Designing a minibinder against LptA

The target is lipopolysaccharide export system protein LptA.

Target sequence: MKSLLYSALFALAVPLSALAQNSQAPVEVEADRLDLDQRAGTAVYTGNVDIRQGGMQLRGERVEIERNEAGELSRATSTGERAYLRHQAEGQEGPTEGWARRIIYHVAERRVELIDQAELTQQEDTFTGGRLEYFIDREVIQARSDVDGSETQRIRMTLQPEQ

Starting binder sequence: GVIVIATKDAITVEVKKGDNTVIIEYPLTDEPLTLEVDVDDDDDDIIDVDITLYDDDGPIDEQKIKLSSNN

Folding the sequences together gives this model.
Amino acid sequence: MKSLLYSALFALAVPLSALAQNSQAPVEVEADRLDLDQRAGTAVYTGNVDIRQGGMQLRGERVEIERNEAGELSRATSTGERAYLRHQAEGQEGPTEGWARRIIYHVAERRVELIDQAELTQQEDTFTGGRLEYFIDREVIQARSDVDGSETQRIRMTLQPEQ
Amino acid sequence: GVIVIATKDAITVEVKKGDNTVIIEYPLTDEPLTLEVDVDDDDDDIIDVDITLYDDDGPIDEQKIKLSSNN
Repeated sequence: MKSLLYSALFALAVPLSALAQNSQAPVEVEADRLDLDQRAGTAVYTGNVDIRQGGMQLRGERVEIERNEAGELSRATSTGERAYLRHQAEGQEGPTEGWARRIIYHVAERRVELIDQAELTQQEDTFTGGRLEYFIDREVIQARSDVDGSETQRIRMTLQPEQ
Repeated sequence: GVIVIATKDAITVEVKKGDNTVIIEYPLTDEPLTLEVDVDDDDDDIIDVDITLYDDDGPIDEQKIKLSSNN
């Protein structure tokens, strides 16, 4: 019964979608399946997931969406082999694109984490590592070493000169 | 641990273990630059970091950093 309603709503805007200017841009979702946990305030999309909000796009095999107490989107976690991120900032000449086995969008912080086999490109600049962070408003890329007990971690960045 | 920050002006590497911190900053140039950082931080007391900066001609700086959590 509930699954029939969810499967009929191809472009389901999760309740976290903004209806007024005080809210986030509308969320558009394509997925094969949706599971809701109303007590936890989470929604899990699985199967060929494609989520878009404003200039942000996330793809994955599985995406988990969390809401805050006001019902607003607070975090989206995409996973896959690999998950994909695209963000087109206003005024930026080209998109920022990323790949990682897990991508976490922290909506209020306007911060994206890329974890495990992480790669980012921004115009002609490239970044790789085990964990990358993209700060949308500052257009800053950070790489961090993990403390999970892995042997060697490699961070690589290639930056182009200004013309 | 290690943090590498890329801005429009520079690449900054911060290596930290316990109370000891090393910061290295590389200003961007008129050539493409590649920074490679290899981190071994699985010892409770010691972090080992190898940093190599490349331009088109090959390595132009190399740093080997070993920090202890004690002094």

All structures and effects on binding here are computed predictions, not measurements.

1. What do V4M, L35F and E36Q together do to the interaction with the target? They are predicted to loosen it greatly, so the starting design remains the template, the best design so far on which each trial builds. In the template, binder Val4 and Leu35 form backbone hydrogen bonds with target Ala143 and Met157, respectively. Val4 also nestles against target Ile155 and Met157, while binder Glu36 forms a salt bridge with target Arg156. The variant cannot be placed reliably on the target. Larger side chains may crowd the paired strands, but no single mutation can be blamed.

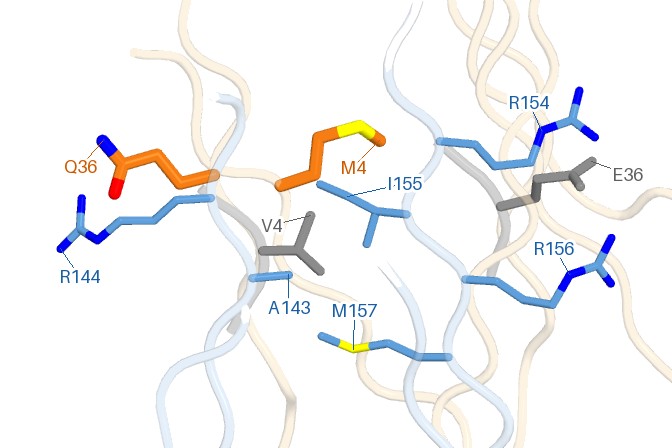
V4M and E36Q laid onto the template's pose near target Ile155, Arg156 and Met157, with old side chains gray, new ones orange and target residues blue. Here and below, any dashes link polar atoms that lie close in one sampled model; some don't hold up in repeat predictions, and the text doesn't count them.

2. Should we expect D38I to leave binding intact, or change it? The prediction is a change for the better, and D38I enters the template. In the binder's fourth strand, Asp38 forms a salt bridge with target Arg154, whereas Ile38 rests against that same arginine. Arginine has a hydrocarbon stem that can accept a nonpolar neighbor, and isoleucine suits a β-strand better than aspartate does. Either could outweigh the lost charge pair.

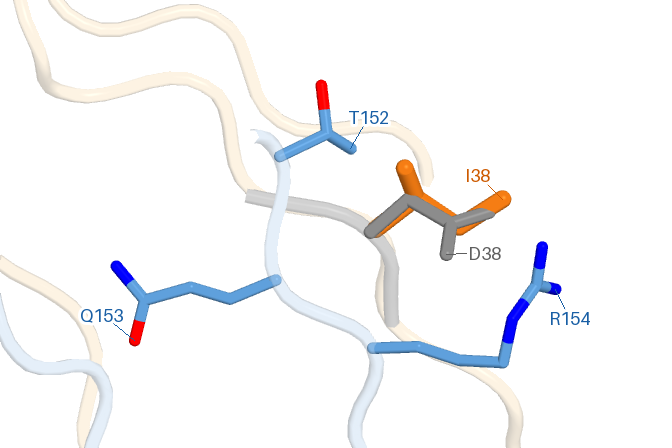
D38I beside target Thr152, Gln153 and Arg154.

3. Could L33M weaken the interaction with the target? Yes, it is predicted to, and the template keeps Leu33. This fourth-strand position retains its backbone hydrogen bond with target Leu159, and binder Tyr54 even gains a hydrogen bond to target Arg156. The contacts do not explain the decline.

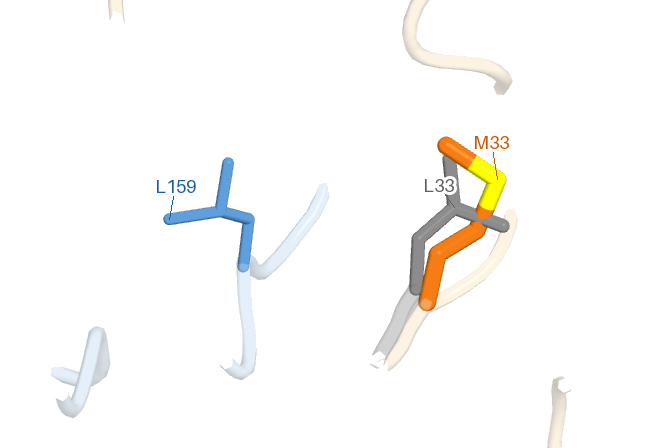
L33M beside target Leu159.

4. Do P32S and V39I strengthen binding to the target? Yes, modelled binding is stronger, and both mutations are carried forward. In a binder loop, Pro32 lies against target Gln160 and Pro161, which Ser32 only grazes. In the fourth strand, Ile39 keeps valine's contact with target Ser145 and its backbone hydrogen bond with Gln153, and adds packing against target Gln153 and Ile155. Next door, binder Asp40 gains packing and a hydrogen bond with target Thr152. The longer isoleucine plausibly fills this site better, although the trial does not separate the mutations.

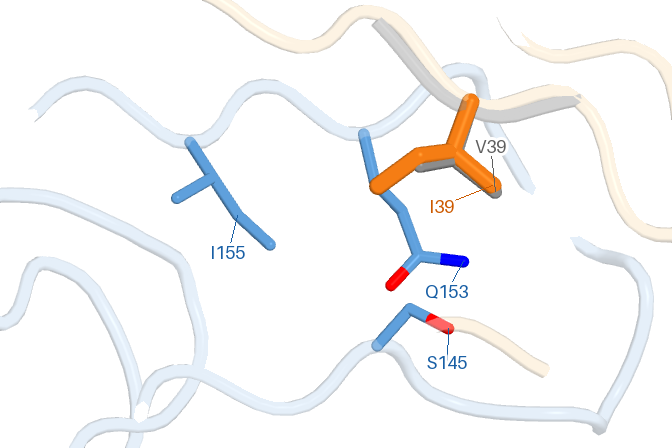
V39I among target Ser145, Gln153 and Ile155.

5. If I5T, I11L and E36D went into the binder, would the complex be more or less stable? It is computed to be more stable, and all three join the template. In the first strand, Thr5 stays against target Gln142 and adds a hydrogen bond that isoleucine's side chain cannot make. Binder Ile3 now meets Gln142 too. In the second strand, Leu11 reaches target Met157 as well as the Leu159 that Ile11 touches. Binder Asp36 keeps the salt bridge with target Arg156 and adds one with Arg154. Each change looks chemically suitable, but their individual contributions are unknown.

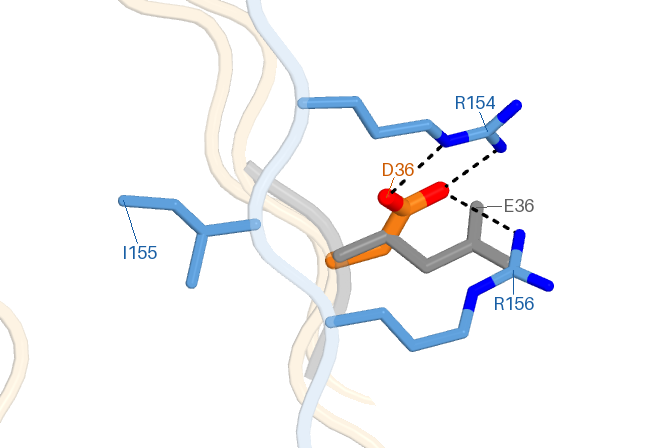
E36D beside target Arg154, Ile155 and Arg156.

6. Would the A6K variant hurt the binder's grip on the target? No, binding is expected to hold steady, and the template keeps Ala6. Lys6 preserves the first strand's backbone hydrogen bond with target Ile141, lies along target Phe127 and Leu159, and forms a salt bridge with target Asp125. Binder Ser32 also gains a hydrogen bond to target Gln160. However, binder Leu11 loses its packing with target Met157, as does binder Leu28 with target Leu159, so gains and losses may cancel.

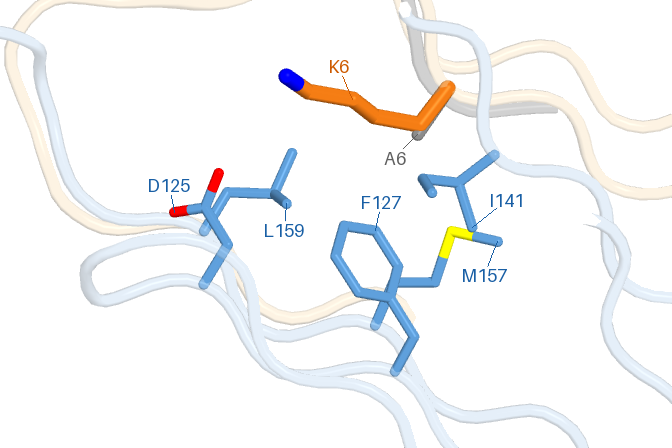
A6K with target Asp125, Phe127, Ile141, Met157 and Leu159.

7. What does E31T do to the interaction with the target? Nothing notable is predicted, and the template is unchanged. Whether glutamate or threonine, this binder loop residue only brushes target Leu159 and Pro161, which probably explains why removing its charge matters little.

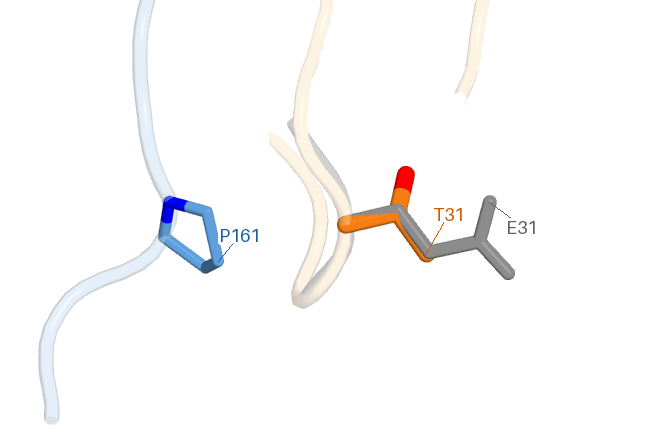
E31T near target Pro161.

8. Should we expect A6G and L33K to leave binding intact, or change it? They change predicted binding for the worse, and neither is kept. Binder positions 6 and 33 retain their backbone hydrogen bonds with target Ile141 and Leu159, respectively. Binder Ser32 settles against target Gln160, while binder Ile3 loses contact with target Gln142. Glycine may make the first strand too flexible, and lysine may replace a nonpolar leucine poorly, but the contacts single out neither cause.

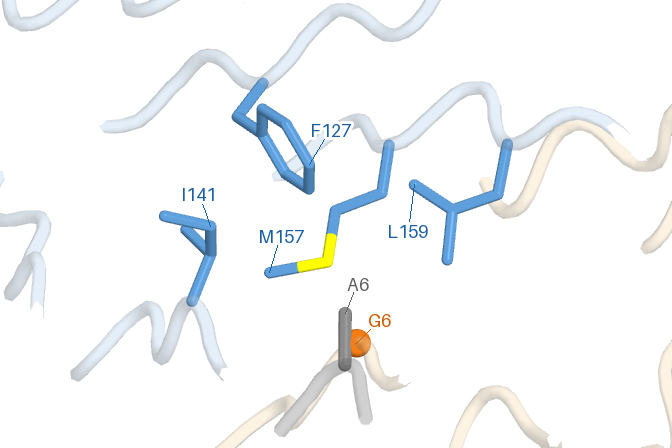
A6G with target Phe127, Ile141, Met157 and Leu159.

9. Could T5D and L11F weaken the interaction with the target? Yes, the modelled interaction is far weaker, and the template stays as it is. Binder Thr5 hydrogen-bonds to target Gln142, and binder Leu11 sits against target Met157 and Leu159, but neither replacement keeps a consistent contact with the target. The rigid phenylalanine ring may not fit where leucine does, and aspartate is generally a poor strand former. Either mutation, or both, could be responsible.

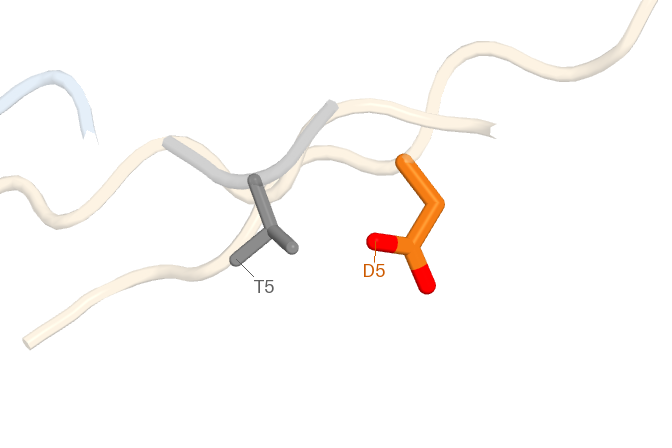
T5D with the old binder laid onto the new pose, where no target residue is close enough to be drawn.

10. Does S32M strengthen binding to the target? No, computed binding stays about the same, so Ser32 remains. Serine only skims the target from Thr158 to Pro161, while methionine leans against Thr158 and Gln160. The extra contact from this binder loop seems to bring little, perhaps because holding a flexible side chain in place has its own cost.

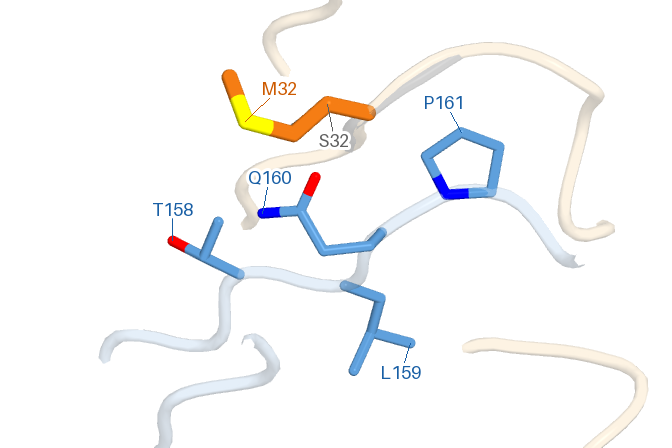
S32M beside target Thr158, Leu159, Gln160 and Pro161.

11. If L11I, V37N and D43E went into the binder, would the complex be more or less stable? It is predicted to be less stable, and none is adopted. Binder Ile11 still touches target Met157 and Leu159. Binder Asn37 keeps the backbone hydrogen bond with target Ile155 and now presses against that residue, while loop residue Glu43 loses aspartate's faint contact with target Asp148. Binder Ala6 and Thr34 gain contacts with target Phe127 and Thr158, respectively, so added contacts are no guarantee of improvement. Replacing a strand-favoring valine with a polar amide beside Ile155 is a plausible cost, though it is not tested alone.

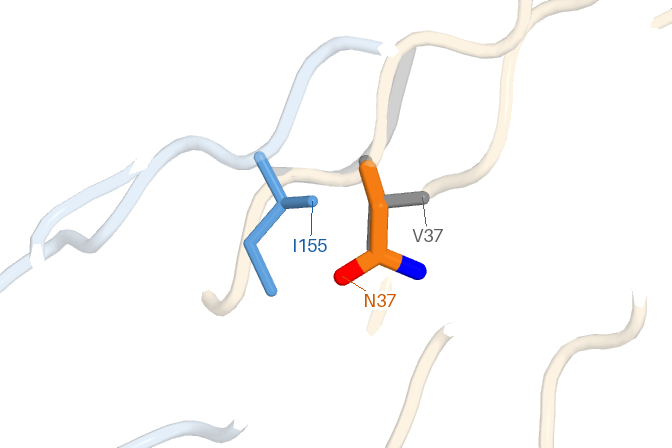
V37N beside target Ile155.

12. Would the D43G variant hurt the binder's grip on the target? No, the predicted grip is about the same, and the template keeps Asp43. Aspartate makes only glancing contact with target Asp148, and glycine is similarly marginal against target Val147, Asp148 and Gly149. This meeting of loops appears to contribute little.

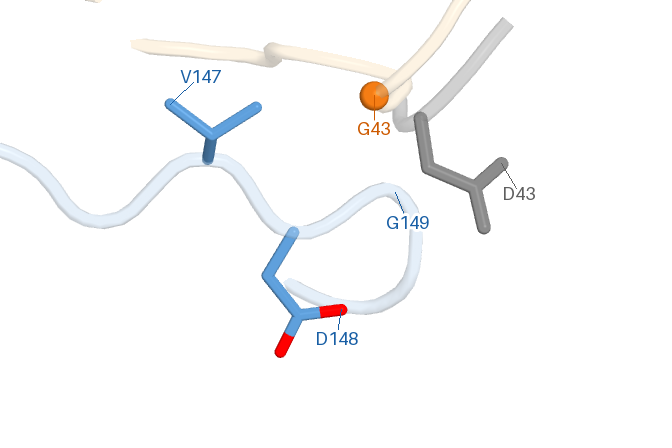
D43G near target Val147, Asp148 and Gly149.

13. What does L11Y do to the interaction with the target? It is predicted to loosen it severely, and Leu11 stays. Binder Leu11 fits against the nonpolar side chains of target Met157 and Leu159, whereas the tyrosine variant has no dependable bound arrangement. A bulky ring with a polar hydroxyl probably cannot be accommodated there. This single mutation also supports the suspicion that phenylalanine contributes to the loss in trial 9.

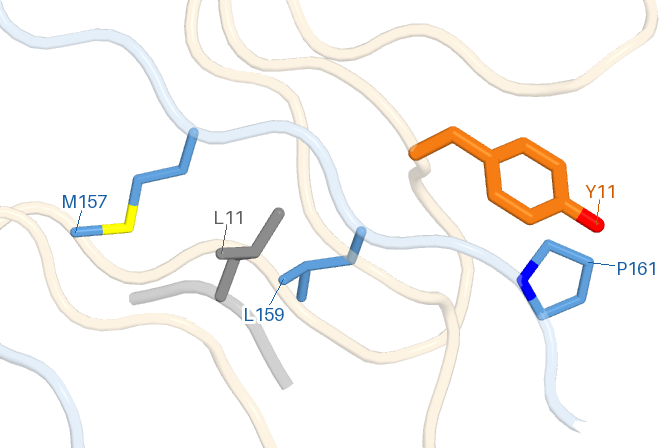
L11Y laid onto the template's pose near target Met157, Leu159 and Pro161.

14. Should we expect L28H and E31F to leave binding intact, or change it? Expect a large change for the worse, so both loop mutations are dropped. Binder Leu28 rests against target Leu159, but His28 finds no lasting partner on the target. Binder Phe31, like glutamate, scarcely reaches target Leu159 and Pro161. Elsewhere, binder Val2 loses a backbone hydrogen bond to target Ser145, binder Leu11 its packing with target Met157, and binder Asp40 its hydrogen bond to target Thr152. Losing the nonpolar leucine may unsettle the whole interface, though the new phenylalanine could also contribute.

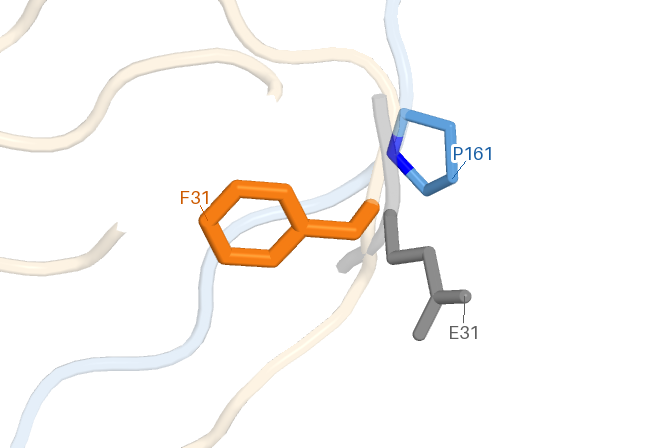
E31F near target Pro161.

15. Could I39G weaken the interaction with the target? Yes, the computed weakening is large, and the template keeps Ile39. Glycine preserves the backbone hydrogen bond with target Gln153 but gives up the packing against target Ser145, Gln153 and Ile155. Binder Asp40 also loses its packing with target Thr152. Backbone pairing alone seems insufficient here, and the branched side chain probably both fills space and steadies the strand.

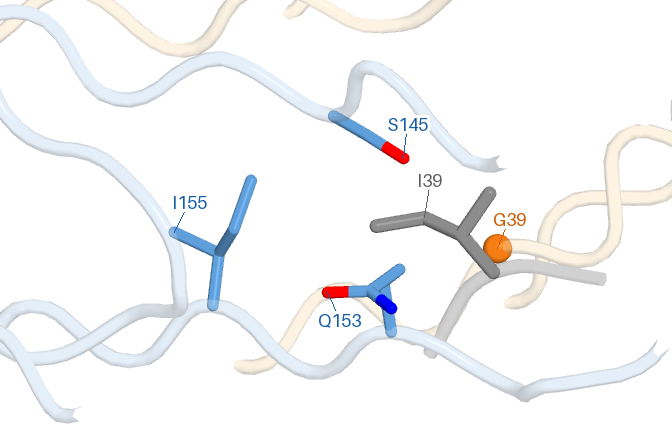
I39G among target Ser145, Gln153 and Ile155.

16. Does D36S strengthen binding to the target? No, predicted binding is about level, and Asp36 remains. Binder Asp36 forms salt bridges with target Arg154 and Arg156, whereas serine only lightly meets target Ile155 and Arg156. The bridges appear dispensable, perhaps because water competes well for these charged groups.

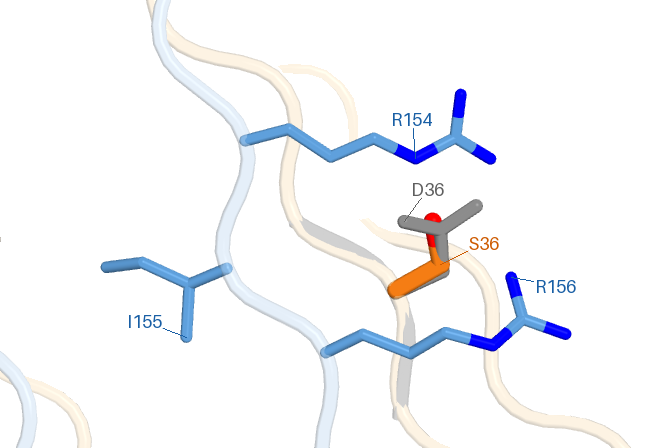
D36S beside target Arg154, Ile155 and Arg156.

The best design overall is the template from trial 5, carrying I5T, I11L, P32S, E36D, D38I and V39I. It is predicted to bind far better than the starting design, and its interface is modelled with confidence.

Final binder sequence: GVIVTATKDALTVEVKKGDNTVIIEYPLTDESLTLDVIIDDDDDDIIDVDITLYDDDGPIDEQKIKLSSNN

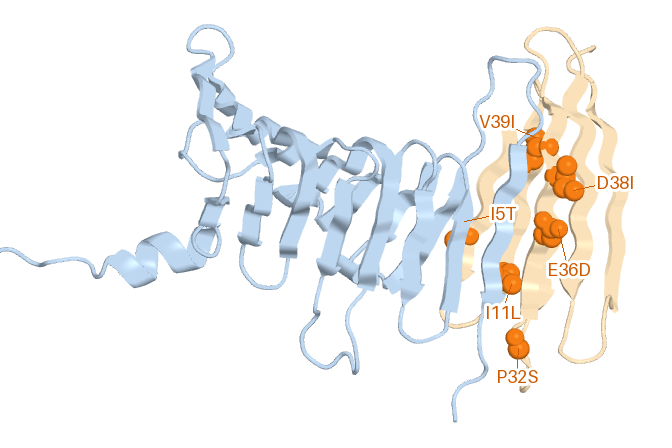
The whole final complex, with the target pale blue, the binder pale orange and the side chains that differ from the start as orange spheres.

The predictions favor a binder that pairs its backbone with two stretches of LptA. Binder Val2, Val4 and Ala6 pair with target Ser145, Ala143 and Ile141, while binder Leu33, Leu35, Val37 and Ile39 pair with target Leu159, Met157, Ile155 and Gln153. Around this framework they favor aliphatic side chains: Val4, Leu11 and Leu28 against the target's nonpolar row of Ile155, Met157 and Leu159, and Ile39 beside target Ser145 and Ile155. Isoleucine is preferred to aspartate at binder position 38, and binder Thr5, Thr34 and Asp40 supply hydrogen bonds to target Gln142, Thr158 and Thr152.

The clearest things to avoid in the binder are tyrosine at 11 and glycine at 39, followed by methionine at 33. Combinations that enlarge residues 4 and 35, put phenylalanine at 11, or make 28, 33 or 37 polar also fare poorly, though the blame there is less certain. Salt bridges from positions 6 and 36, and the single loop mutations tried at 31, 32 and 43, make little difference to predicted binding.